# Designing a minibinder against an Agrilactobacillus DUF5082 protein

Target, a DUF5082 domain-containing protein from Agrilactobacillus: MNKIQQKAVRYAQMINGLVQNLEDNQSDLNGDFEKLKKAVETDTVADIPSDDYWAIQEHFQRGTDSYKDQLNKLKKTPAPARVAGTQFNLVSAYQDFVDGCQAMVDSMQDNRTISKSAFAAAEKAQDEASEKISKYIQKLTQLM

Starting binder, 82 residues: SEKAKKAIESFASRLLELGVDKEQLDNLEKGLKELAEAGDFDEIFDVVDEVVDNLPKESDPDKQRALLRIRKDFNNEIRALQ

The predicted pose of the binder on its target:
């Protein structure tokens, strides 16, 4: 396999790993996210036991850190030149997603309260970025 | 071509001045230079259009105008080499 073909294979493998990481982390975090979201929406965050609150926060931080690691792999894996624009846009969308995830962790305050507006803004940022990520991954599949 | 390389470097530098991330611009610059070396100028235009069209929206109309001028200047420089 020549160098151009090797680059395309490595990039495709990295993209497949990125998709898997997104799916695995969403599956892993979903239960704690739904528990926290329900508590925020019903004003019952104070009813969450202290140990559970910190465990959820730590779980979200681990997921965010996993996404940060994947973002670094995305940035550092050389892309085929023909997809350089889509790669550029995917990095930007993925960065926005990571920032949204970190903002959600940060909405969980040390006094065990959560700002409703910060939580909602973080969720919206994640959702909008996820939509873009899906669009750019689909475009990569079409161009590659 | 040395002229294509300089045009690509100027394009990246001007986007950096608008606040685009340096690491992203370094990677984009490498990709554009590979296309130029291969003579794939139509693909260069496609890549640049994709990036510029999907940069985050700016409420500052001066920044938006500067962005469109950067693309126009770059496209003119590359077309002059064909």

The site is mostly helical. The binder's helices 2 and 3 surround target F88 and cover A84 and G85, while its glutamates pair with target K7, K76 and K139.

Every structure and binding outcome here comes from computation, not measurement. Each design is built on and compared with the template, the best binder so far. Swaps always refer to binder residues.

## Design 1

Would Q24F + V47N bind the target more weakly than the template, or more strongly?

Prediction: Much more weakly, most likely.

Binder Q24 packs against target F88 and V91 and hydrogen-bonds to S92 and the F88 backbone. Phenylalanine cannot supply those bonds, and asparagine puts a polar group where V47 meets target A84. Either could be responsible; the variant has no reliable pose.

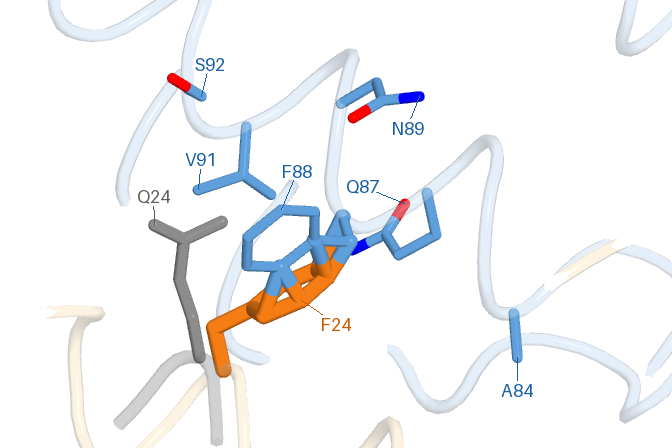
Q24F near target F88, V91 and S92, with the old side chain gray, the new one orange and target residues blue. Here and below, any dashes link polar atoms that lie close in one sampled model; the discussion ignores those that don't recur across predictions.

## Design 2

True or false: E34R + E50I would boost affinity.

Prediction: False; affinity drops sharply.

Binder E34 forms a salt bridge with target K7, whereas arginine brings like charges together. E50 pairs with target K139 and hydrogen-bonds to T86 and N89; isoleucine only grazes G85 and N89. Losing both acidic contacts plausibly outweighs a new bridge from binder D21 to target K75.

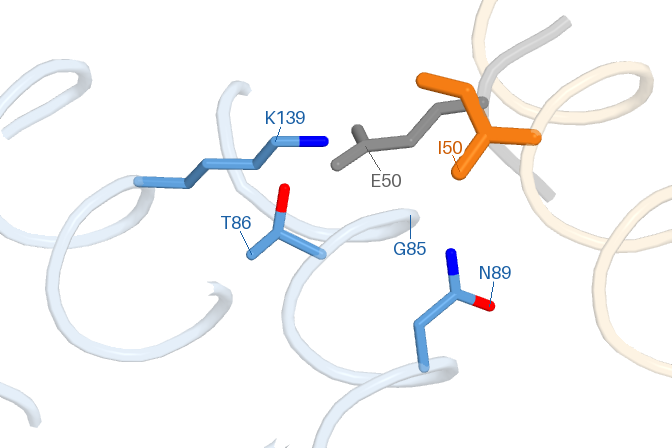
E50I near target G85, T86, N89 and K139.

## Design 3

If you tried V20Y + N27Y, what would you anticipate for binding?

Prediction: A steep decline.

Binder V20, in a loop, rests against target F88, and N27 hydrogen-bonds to the K75 backbone. Y20 finds no lasting contact and Y27 merely brushes K75 and K76. Binder Q24 also loses both hydrogen bonds, suggesting that the bulky rings disturb the fit.

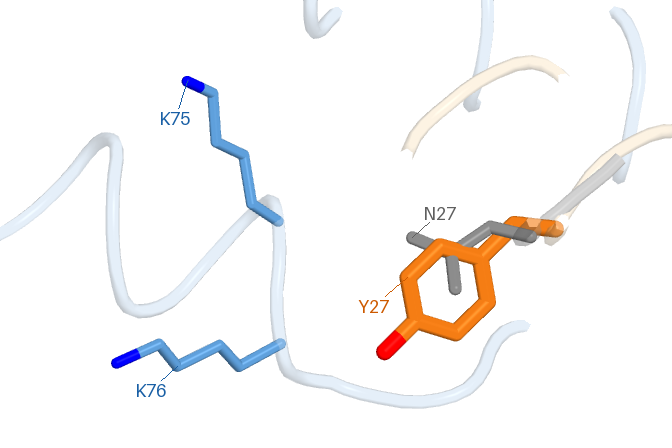
N27Y beside target K75 and K76.

## Design 4

Does D53E + E58R affect binding?

Prediction: It seems to: binding improves.

Neither helix 3 position holds a steady target contact before or after. Elsewhere, binder D21 gains a salt bridge with target K75, while E50 loses its bonds to T86 and V47 leaves A84. These mixed shifts do not clearly explain the gain. Both swaps enter the template.

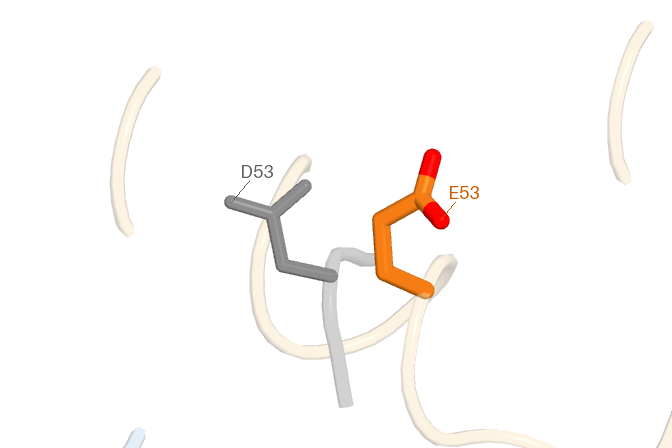
D53E, with no target residue close enough to draw.

## Design 5

How does N27R + K57E change binding?

Prediction: It boosts binding.

In this template, binder N27 hydrogen-bonds to the backbone of target K75, T77 and A79. Arginine instead packs its long side chain against K75, and D21 loses its bridge there. Position 57 stays off the interface. Binder V47 and V51 regain contact with target A84 and G85, which may help. Both swaps carry forward.

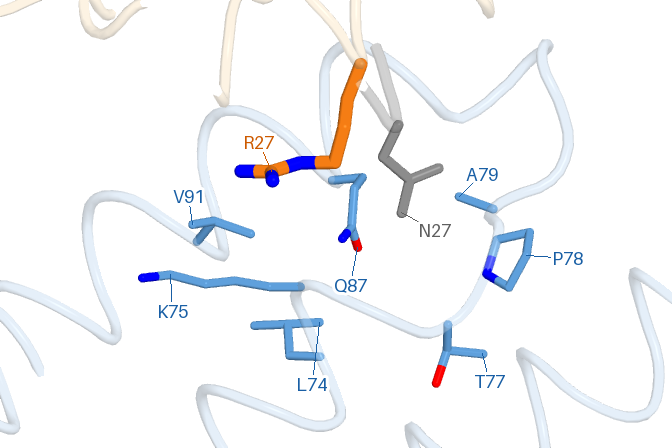
N27R near target K75, T77 and A79.

## Design 6

Would V47Y + E50Q bind more weakly or more strongly?

Prediction: Far more weakly, most likely.

Tyrosine may be too large where binder V47 meets target A84. Glutamine keeps the shape of E50 but lacks the charge that pairs with target K139. With no dependable pose, neither explanation can be confirmed.

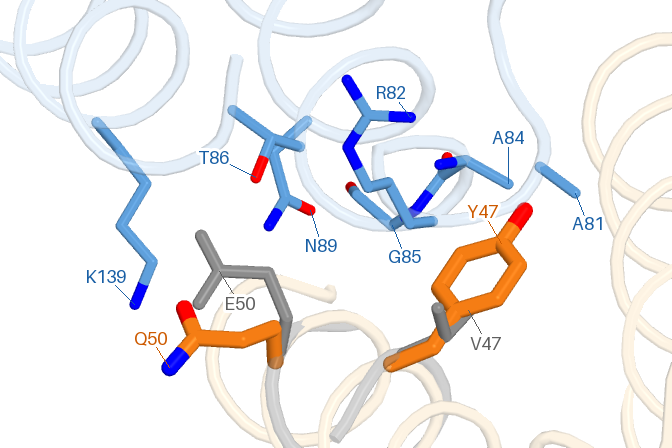
V47Y and E50Q, laid onto the template's pose, near target A84, G85 and K139.

## Design 7

True or false: L28H + E34D + E50K would raise affinity.

Prediction: False; affinity falls a long way.

Histidine adds polarity where binder L28 packs against target A84 and F88. Aspartate shortens the reach toward target K7, and lysine reverses the charge facing K139. All three are plausible liabilities, and the model cannot place this binder confidently.

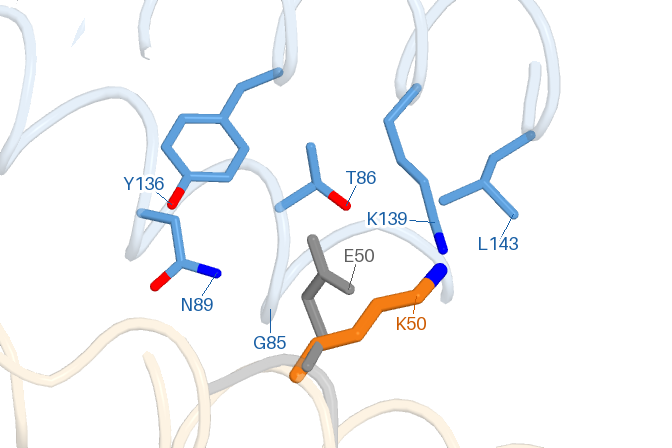
E50K, laid onto the template's pose, near target T86, N89 and K139.

## Design 8

What outcome would you expect from E34Q + L35F?

Prediction: A large decline in binding.

Glutamine cannot keep binder E34's salt bridge with target K7. Phenylalanine may crowd the target loop at A81, where L35 sits. No convincing complex emerges to show which matters more.

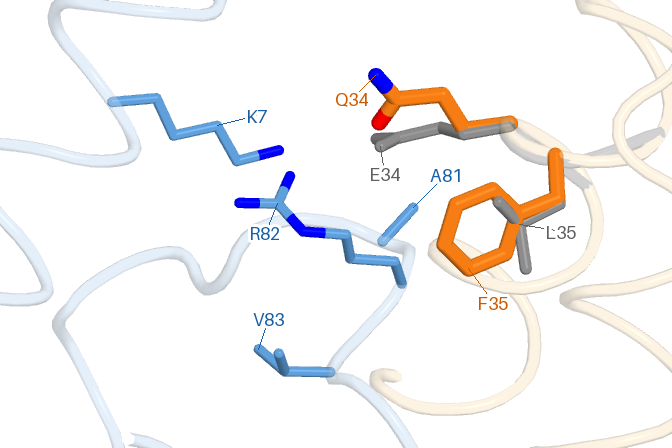
E34Q and L35F, laid onto the template's pose, near target K7 and A81.

## Design 9

Tell me whether L25Y + L28I + E43D affects binding.

Prediction: It seems to: binding weakens greatly.

Binder L25 and E43 only skim target F88 and R82, respectively, while L28 packs against A84 and F88. A larger ring at 25 and earlier branching at 28 could spoil the fit around F88, though the variant's pose is too uncertain to tell.

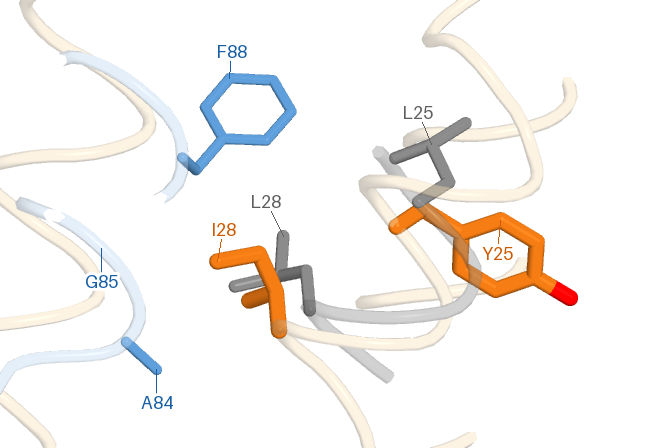
L28I and L25Y near target A84, G85 and F88.

## Design 10

Briefly, what does N54G + Q82M do to binding?

Prediction: It leaves binding about as it is.

Binder N54 packs against target N89 and Y136 and hydrogen-bonds to K135 and Y136. Glycine retains only glancing contact, and position 82 has no steady partner either way. N54's bonds therefore appear dispensable here. The template is unchanged.

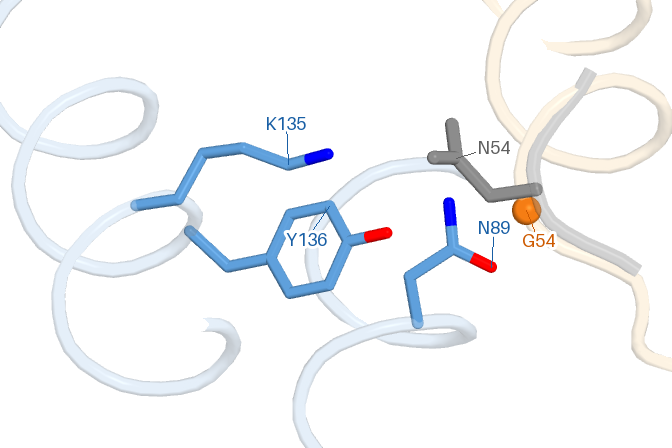
N54G near target N89, K135 and Y136.

## Design 11

Would V20K + L55M weaken or strengthen binding?

Prediction: Weaken it, most likely.

Both binder positions still pack against target F88, now through longer, more flexible side chains. Binder Q24, however, loses its hydrogen bonds to S92 and the F88 backbone. That may cost more than R27 gains by bonding to the backbone of target K75 and T77.

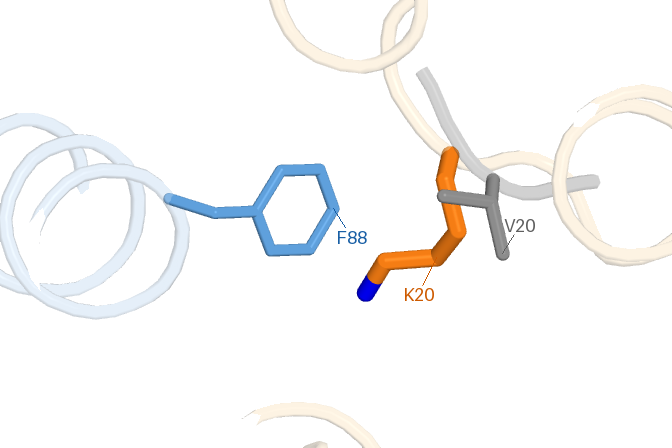
V20K beside target F88.

## Design 12

True or false: Q24V + L55Y would improve affinity.

Prediction: False; affinity goes down substantially.

Valine lacks the amide that binder Q24 offers to target S92 and the F88 backbone. Tyrosine adds bulk where L55 meets F88. Both could harm the same patch, but no trustworthy pose is available to inspect.

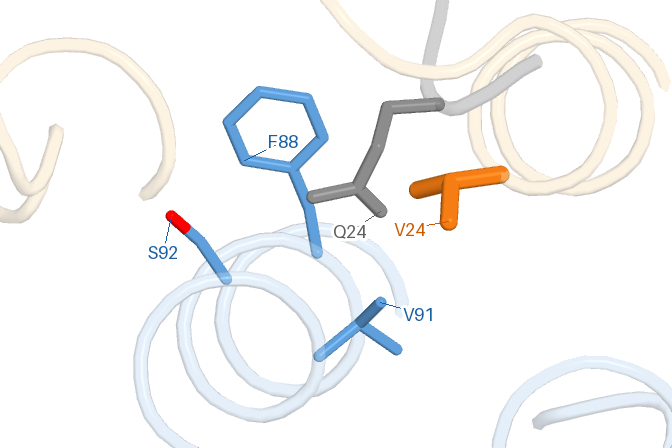
Q24V near target F88, V91 and S92.

## Design 13

If you tried Q24W + E50N, how would binding fare?

Prediction: It declines markedly.

Tryptophan replaces binder Q24's amide with a large ring beside target F88 and V91. Asparagine is shorter than E50 and has no charge for target K139. The binder's placement becomes uncertain, so the two effects remain inferences.

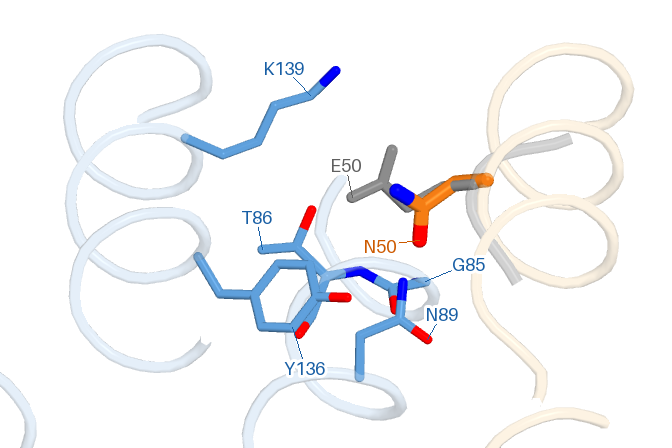
E50N, laid onto the template's pose, near target T86, N89 and K139.

## Design 14

Does Q24N + P56V + L67I make a difference to binding?

Prediction: It appears to: binding improves.

Asparagine keeps all of binder Q24's contacts with target F88, V91 and S92 using a shorter amide side chain. Positions 56 and 67 have no steady target contact, though removing proline may steady helix 3. Binder L25 now packs against F88, and E50 recovers its bonds to T86. No single swap can take the credit; all three join the template.

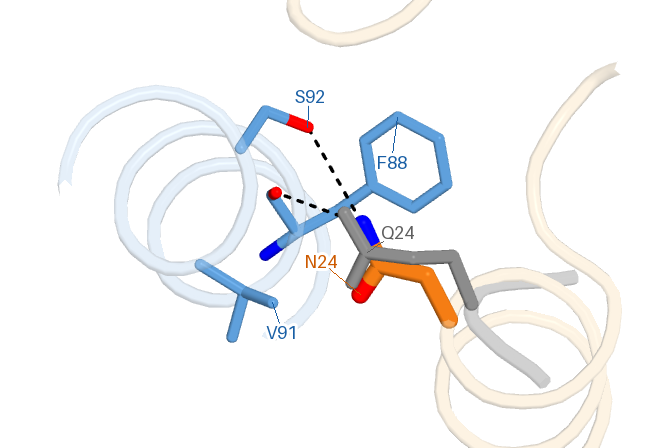
Q24N near target F88, V91 and S92.

## Design 15

Explain briefly how N24R + E50K + V51A changes binding.

Prediction: It erodes binding severely.

Arginine puts a long, charged side chain where binder N24 bonds to target F88 and S92. Lysine replaces the E50 carboxylate at T86, and alanine trims V51's cover over G85 and F88. Any of these might explain why no reliable pose forms.

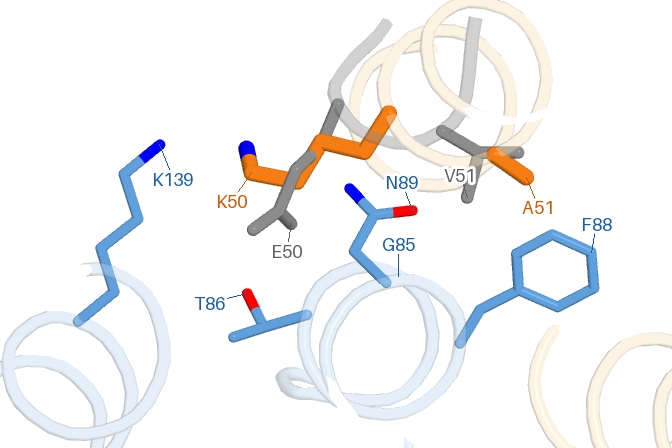
E50K and V51A near target G85, T86 and F88.

## Design 16

Would L25F + R27K bind more weakly or more strongly?

Prediction: Much more weakly, most likely.

Binder F25 still packs against target F88, and K27 trades arginine's packing on K75 for hydrogen bonds to the K75 and T77 backbone. Yet binder N24, V47 and N54 lose contacts with target S92, A84 and Y136, respectively. These modest swaps may shift the wider interface.

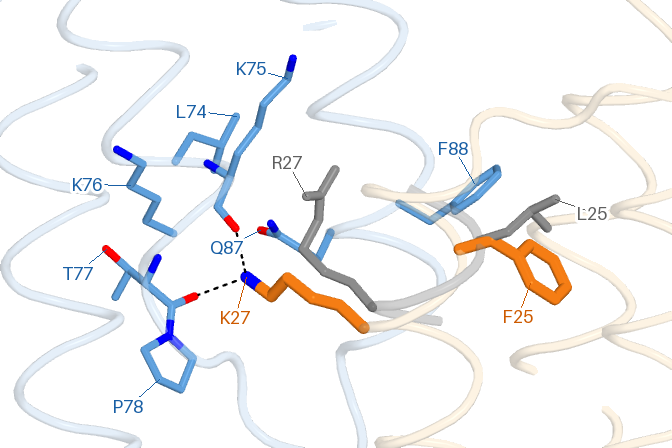
R27K and L25F near target K75, T77 and F88.

## Design 17

True or false: N24S + L55V + R58P would boost affinity.

Prediction: False; affinity goes down.

Binder S24 and V55 still touch target F88, but serine loses both of N24's hydrogen bonds. R58, which in this template bridges to target D96 while lying near positively charged K132, gives way to a proline without steady contacts. Lost bonds and a disturbed helix 3 are both possible causes.

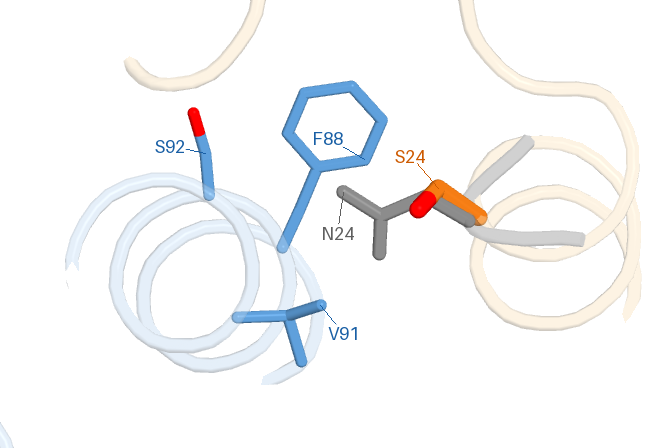
N24S near target F88, V91 and S92.

## The resulting binder

Design 14 is the best overall, with a confidently modelled interface and far better predicted binding than the start. It carries Q24N + N27R + D53E + P56V + K57E + E58R + L67I.

Final sequence: SEKAKKAIESFASRLLELGVDKENLDRLEKGLKELAEAGDFDEIFDVVDEVVENLVERSDPDKQRAILRIRKDFNNEIRALQ

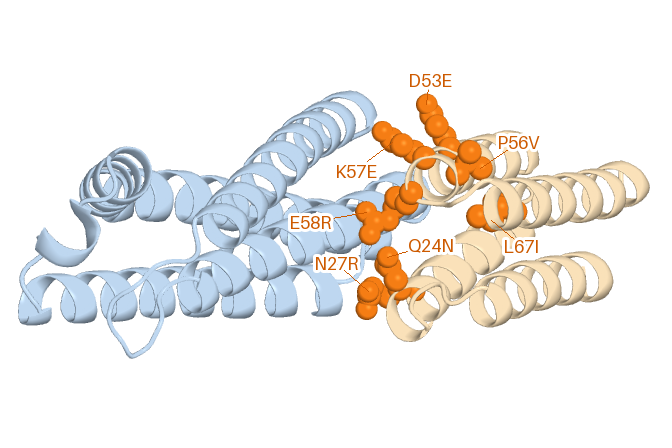
The final complex, with the target pale blue, the binder pale orange and side chains that differ from the start shown as orange spheres.

## What this target wants

Because the swaps come in groups, these preferences are inferences. The predictions favor aliphatic side chains around target F88, supplied by binder V20, L25, L28, V51 and L55, with V47 against A84 and L35 against A81. At binder position 24 they favor an amide, asparagine or glutamine, that bonds to target S92 and the F88 backbone.

They also favor glutamate at binder position 34, facing target K7, and at 50, beside G85, T86 and N89, although E50's bridge to K139 is absent from the final model. Arginine suits position 27 against target K75 and can reach D96 from position 58. Binder N54 appears more tolerant of change.

The predictions argue against adding aromatic rings at the interface, losing the amide at 24, or replacing either glutamate. Every design that does any of these is predicted to bind worse than its template.